# A minibinder interface on a Nostocales nucleic acid-binding protein

The starting design is a 63-residue minibinder that lays its second and third helices against a nucleic acid-binding protein from Nostocales. All structures and binding effects described here are computed, not measured.

Target sequence: MTIVLLDSSPLGLITNPGKNSTAIKCRRLIQELVRNKILVAVPEIIDYEHRRELILCGSGGVERLDRLGELGLAYAPLTTEVMRKAAELWAWARKTGQPTAHKEKIDIDVILAAHSIVLSLETGKHTIIATSDSDHKRYKVDAVKWEDLTVEYCLNPIASKIPLRKSEQN

Starting binder: MLEVFKKLAKIMEQAPPEDATTVLWDWVLDASELVDGDNPEDEKIFDLYLKTMIKIIKKVLAR

On binder helix 2, T21, L24 and W25 gather around target L71, while L29 and E33 lie along the target helix bearing I24, R27 and R28. Binder S32, V35 and F46 meet the target loop at P17. Helix 3 adds salt bridges, from E43 and D47 to target R64 and from K58 to target E70.

Every replacement is in the binder. Each variant is built on and compared with the parent sequence, meaning the best design so far.

## The charged edges and the target's P17 loop

T22W+K51S changes T22, which has no steady target contact, and K51, which rests against target E63. Set against the parent sequence, its predicted binding is far inferior. The variant cannot be placed reliably on the target, and the modest original contacts do not explain so large a loss.

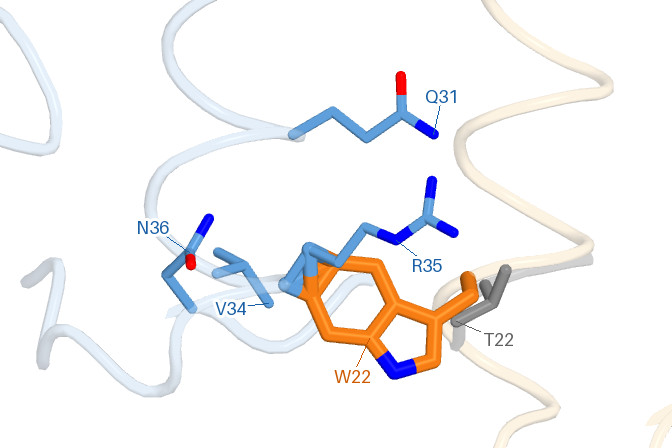
T22W beside target Q31, V34 and R35, with the old side chain gray, the new one orange and target residues blue. Dashes in these pictures mark polar contacts in a single prediction; some don't hold up in repeat predictions, and the text doesn't count them.

In E33Y+K51R, the outgoing E33 touches target I24 and pairs with target R28, while K51 lies against target E63. This binder is a weaker predicted hit than the parent sequence. Y33 keeps the I24 contact but offers R28 a hydrogen bond in place of a salt bridge. R51 pairs with E63 yet approaches the positive target R67, and binder S32 shifts away from target P17 and G18. Poorer charge matching or the disturbed loop contact could be responsible.

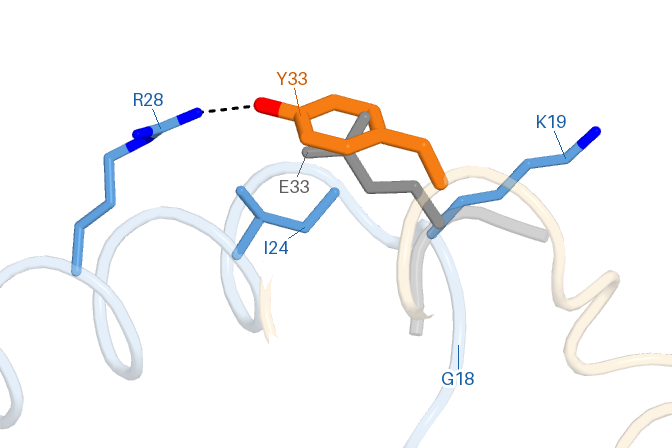
E33Y with target G18, K19, I24 and R28.

F46R+K58Q replaces the ring that covers target P17 and the lysine paired with target E70. Together, the replacements give a severely compromised predicted affinity. No dependable bound structure emerges. Arginine may be a poor substitute for an aromatic face against proline, particularly near the positive target R64.

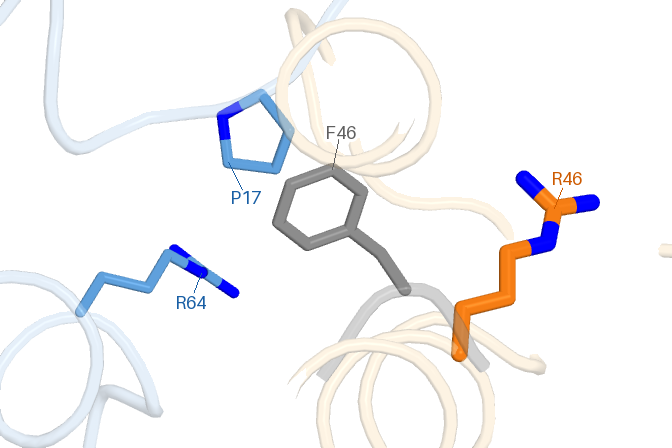
F46R near target P17 and R64, with the variant laid onto the parent's pose.

E33D+V35I shortens the acid that reaches target I24 and R28 and enlarges the valine against target P17 and G18. According to the prediction, this variant binds far worse than the parent sequence. Its position is uncertain, but aspartate may fall short of R28, or isoleucine may crowd the loop.

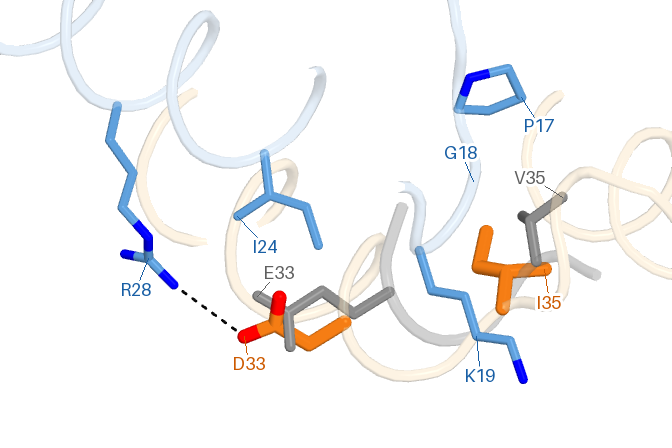
E33D+V35I among target P17, G18, I24 and R28.

L24V+D26T+L29I+L50I spans both contacting helices. In the parent, L24 touches target E70 and L71, D26 hydrogen-bonds to target Q31, L29 lies across target R27, R28 and Q31, and L50 meets target R67. Predicted engagement with the target fades sharply, leaving no clear binding mode. All the incoming residues branch at the beta carbon, which could strain the helices and alter their packing.

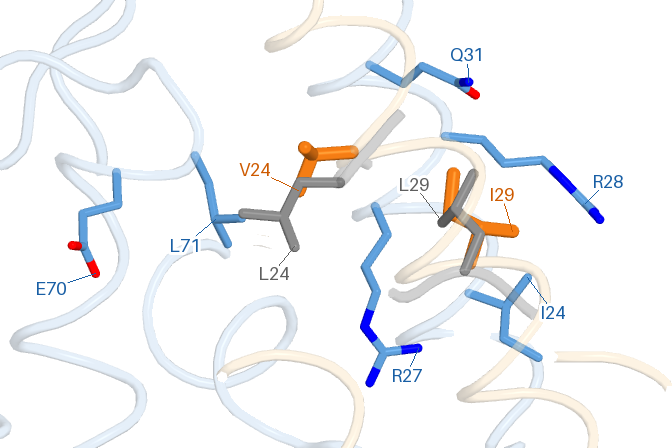
L29I and L24V with target R27, R28, Q31, E70 and L71.

V35P+D47F alters the valine beside target P17 and G18 and the aspartate paired with target R64. Compared with the parent sequence, its computed binding is greatly inferior. The new contacts are unresolved. Proline restricts the backbone and phenylalanine cannot balance arginine's charge, so either could unsettle this end of the interface.

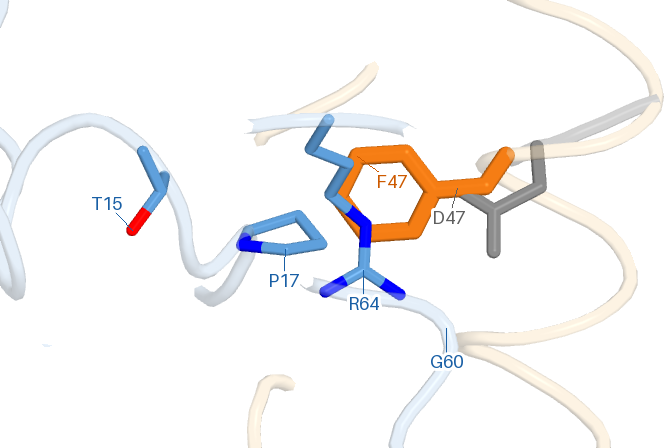
D47F near target T15, P17, G60 and R64, superimposed on the parent's pose.

L29I+E33K+E43Q+I54E changes the leucine on target R27, R28 and Q31, the glutamates paired with target R28 and R64, and the isoleucine against target R67 and E70. The result is a much weaker predicted hit, with no trustworthy placement. Charge mismatch is plausible: in the parent's orientation, binder K33 would face target R28 and binder E54 would face target E70.

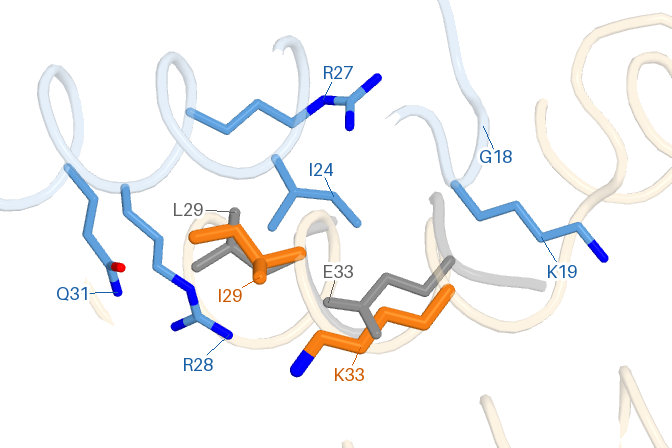
L29I and E33K beside target I24, R27, R28 and Q31.

E33M+F46Y replaces the glutamate at target I24 and R28 and adds a hydroxyl to the ring on target P17. Introduced into the binder, the pair greatly reduces the expected affinity. The complex is poorly defined, so the lost charge and the cost of burying a hydroxyl remain only candidate explanations.

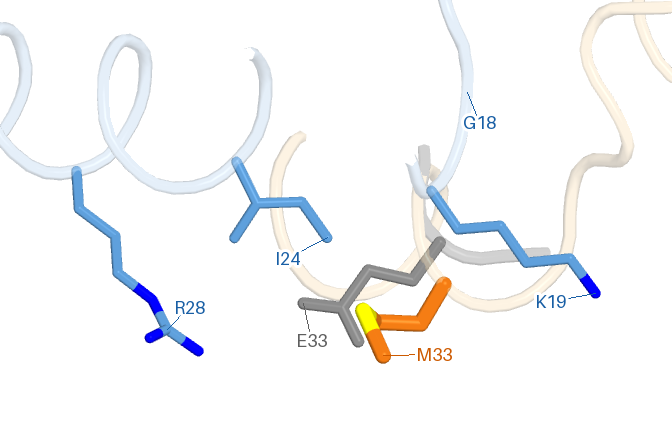
E33M with target G18, K19, I24 and R28.

S32A+E33W+V35I+F46A changes the residues surrounding target P17, along with E33 at target I24 and R28. Binder S32 also touches target R27 and shares a backbone hydrogen bond with target G18. The prediction has this variant binding far worse than the parent sequence, without a settled orientation. Alanine can still make that backbone bond, so the missing ring or the added bulk nearby may matter more.

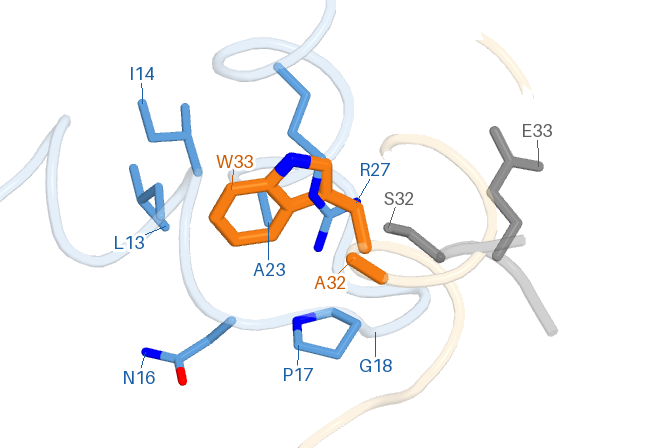
E33W and S32A near target P17, G18 and R27, laid onto the parent's pose.

## The surface around target E70 and L71

W27K+V28L+L29I+K58R involves W27, with no steady target contact, and V28, which only grazes target L71. L29 rests on target R27, R28 and Q31, and K58 pairs with target E70. Engagement is predicted to weaken, and the bound arrangement is uncertain. Losing tryptophan might affect the binder's own fold. Every variant containing L29I also fares worse, although none isolates it.

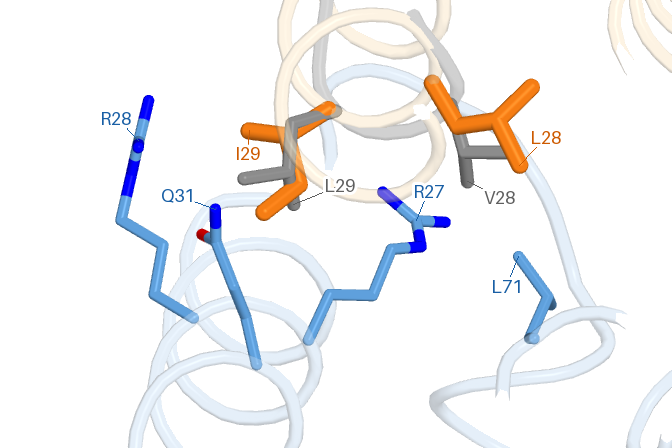
L29I and V28L with target R27, R28, Q31 and L71.

I54A+K58E trims the side chain against target R67 and E70 and reverses the charge paired with E70. Set beside the parent sequence, its modelled binding is far inferior. No reliable complex is available, but alanine probably leaves a packing gap, and glutamate could repel E70.

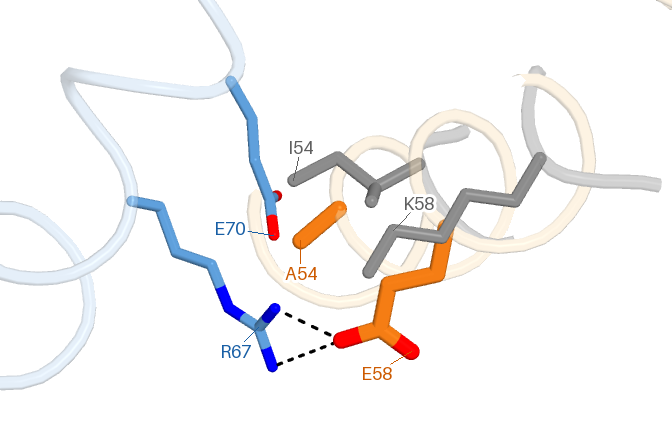
I54A+K58E opposite target R67 and E70.

T21V+T22W replaces adjacent threonines, the first against target L71 and the second without a steady partner. This binder is a stronger predicted hit and becomes the parent sequence. V21 keeps the L71 contact with a wholly nonpolar side chain, W22 reaches target V34 and R35, and binder V28 settles onto L71. The added nonpolar burial apparently outweighs the contacts lost between binder W25, D26 and K58 and target R27, Q31 and E70, respectively. Since T22W fares badly alongside K51S, its value seems to depend on the accompanying replacements.

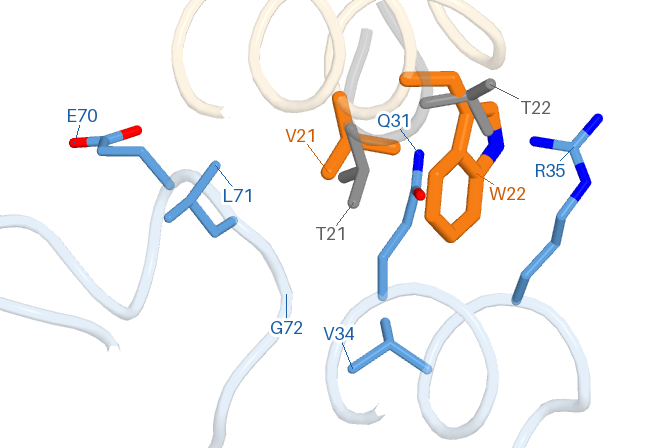
T21V+T22W with target Q31, V34, R35 and L71.

## The middle of binder helix 2 and its flanks

W22Q+L24K+W25T+D36N changes W22 on target V34 and R35, L24 on target E70 and L71, and D36, which brushes target K19. W25 sits among target I30, Q31 and L71 and hydrogen-bonds to the L71 backbone. These replacements leave the predicted affinity severely compromised, with no convincing placement. Exchanging so much hydrophobic surface for polar groups probably removes the grip around L71.

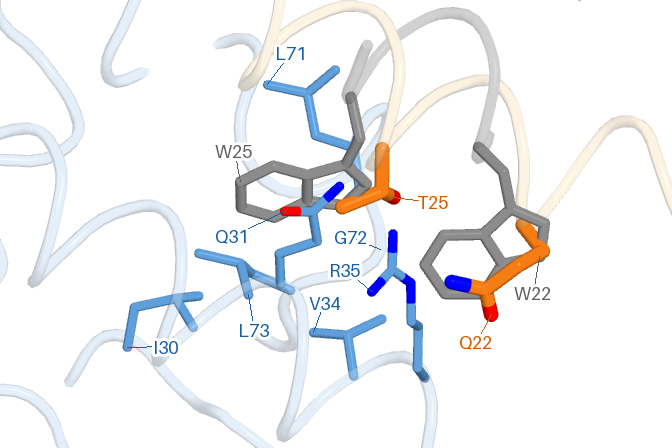
W25T and W22Q near target I30, Q31, V34, R35 and L71.

D26E+V28W+I45E+K51S starts from D26 just reaching target Q31, V28 against target L71, I45 without a steady target contact, and K51 now salt-bridged to target E63. According to the prediction, the variant binds far better than the parent sequence, and it is carried forward as the new parent.

W28 lies against target R64, L68 and L71 and hydrogen-bonds to the backbone of target I14. Its indole appears to fill space that valine leaves open while supplying a polar anchor. E26, one methylene longer than aspartate, forms a salt bridge with target R28 and a hydrogen bond with target Q31. Binder W25 and L50 gain contact with target I14 and R64, respectively, while binder V35 leaves target G18. Neither E45 nor S51 steadily touches the target, so W28 and E26 are the likeliest contributors, though their effects cannot be separated.

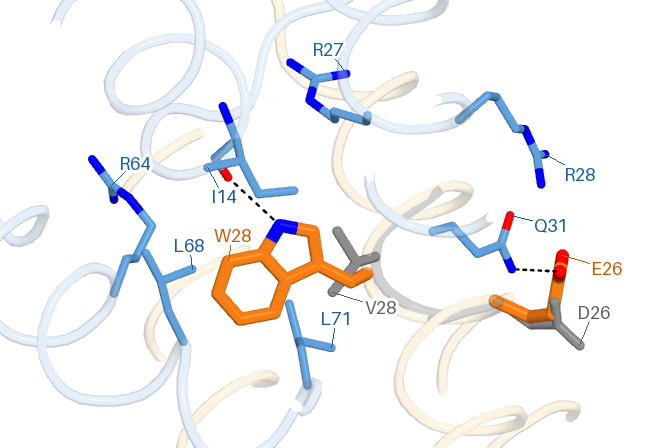
V28W and D26E among target I14, R28, Q31, R64, L68 and L71.

V21H+L24K+D30Y+F46I changes V21 on target L71, L24 on target E70 and L71, D30 at the fringe of target R28, and F46 on target P17 and R64. Computed engagement falls steeply, and the binder has no well-supported position. Polar side chains may suit L71 poorly, and isoleucine lacks the flat face that phenylalanine presents to P17.

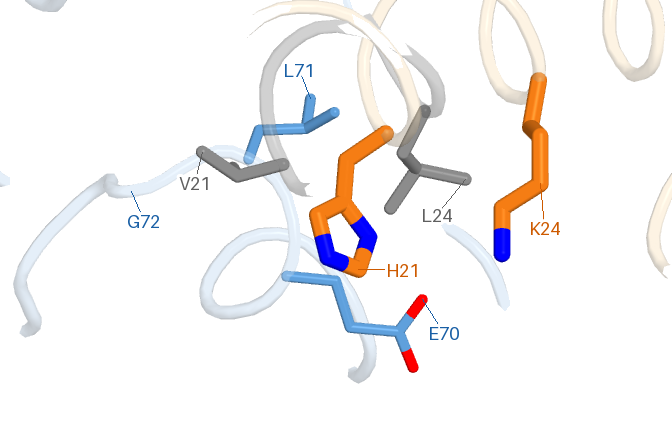
V21H and L24K beside target E70, L71 and G72.

W25L+L29Y+E43W+I54T replaces the tryptophan among target I14, I30, Q31 and L71, the leucine on target R27 and R28, the glutamate now skimming target P17 and R64, and the isoleucine on target R67 and E70. Against the parent sequence, predicted binding is far inferior. The new contacts cannot be assigned. Leucine cannot reproduce the indole's hydrogen bond to the L71 backbone, which is one plausible cause among several.

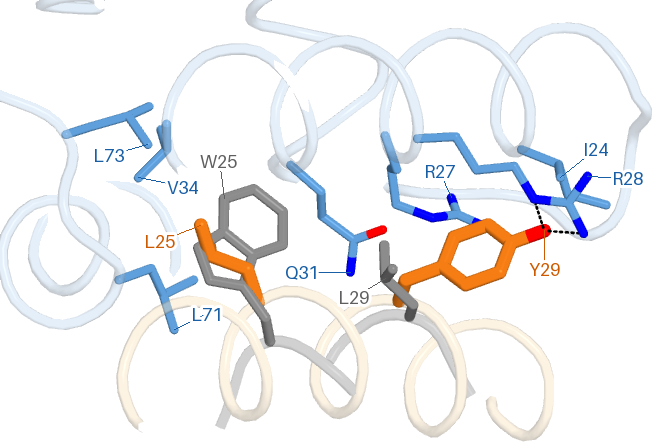
W25L and L29Y with target R27, R28, Q31 and L71.

W25S+E33D shrinks that same tryptophan and shortens E33, which in this parent simply rests on target I24. This binder is a much weaker predicted hit, with an undetermined binding mode. Serine would probably leave a cavity between target I14, I30 and L71, although E33D also appears in an earlier unfavorable variant and may share the cost.

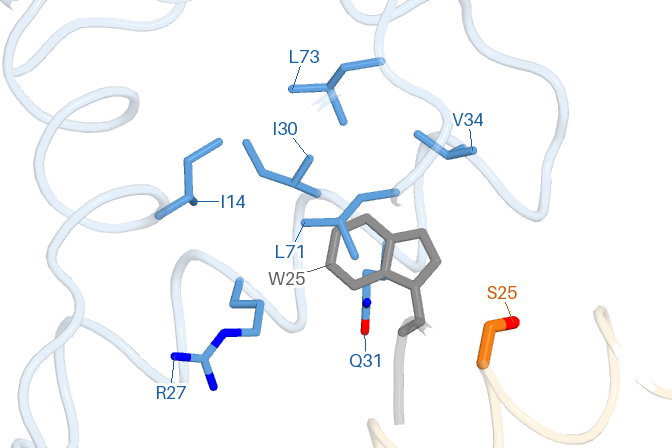
W25S amid target I14, I30, Q31 and L71.

S32D+F46Y changes the serine that touches target P17 and R27 and bonds to the target G18 backbone, plus the phenylalanine on target P17 and R64. Introduced together, they greatly lower the predicted affinity. The binder adopts a different pose, in which D32 touches P17 and pairs with R64, while Y46 only grazes target G60 and R64. The new salt bridge apparently cannot compensate for losing the original fit.

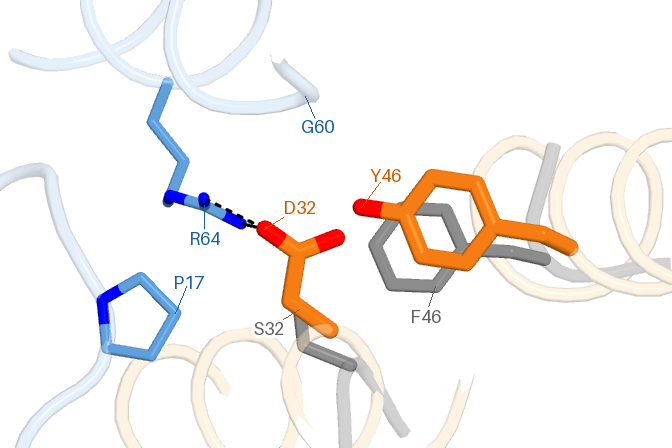
S32D+F46Y near target P17, G60 and R64, with the parent binder laid onto the new pose.

## The interface as a whole

The best design carries T21V+T22W+D26E+V28W+I45E+K51S. It is predicted to bind far better than the starting design, and its interface is modelled with confidence.

Final binder: MLEVFKKLAKIMEQAPPEDAVWVLWEWWLDASELVDGDNPEDEKEFDLYLSTMIKIIKKVLAR

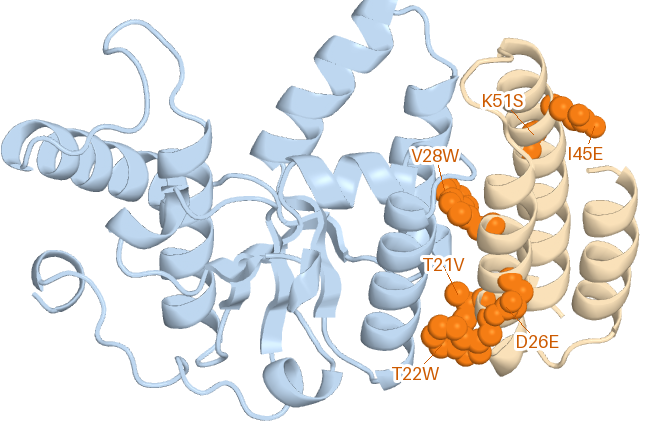
The whole final complex, with the target pale blue, the binder pale orange and side chains that differ from the start as orange spheres.

The predictions favor a hydrophobic core on binder helix 2. W25 and W28 combine broad packing with hydrogen bonds to the target backbone at L71 and I14, respectively. Aliphatic V21 and L24 cover target L71, and W22 extends the surface to target V34 and R35. At the target's P17 loop, the favored arrangement retains a small S32, a compact V35 and an unsubstituted ring at F46.

Around this core, the models favor acids at binder positions 26 and 47, facing target R28 and R64, and lysine at 58, facing target E70. Binder L29, L50 and I54 supply nonpolar packing against target arginines, and glutamate remains the best-supported choice at 33, beside target I24.

The predictions discourage combinations that shrink W25, put lysine at 24, add beta branching at 29, replace F46 or reverse the charges at 33 and 58. Because every variant combines replacements, these preferences are firmer for the groups tried than for any single position.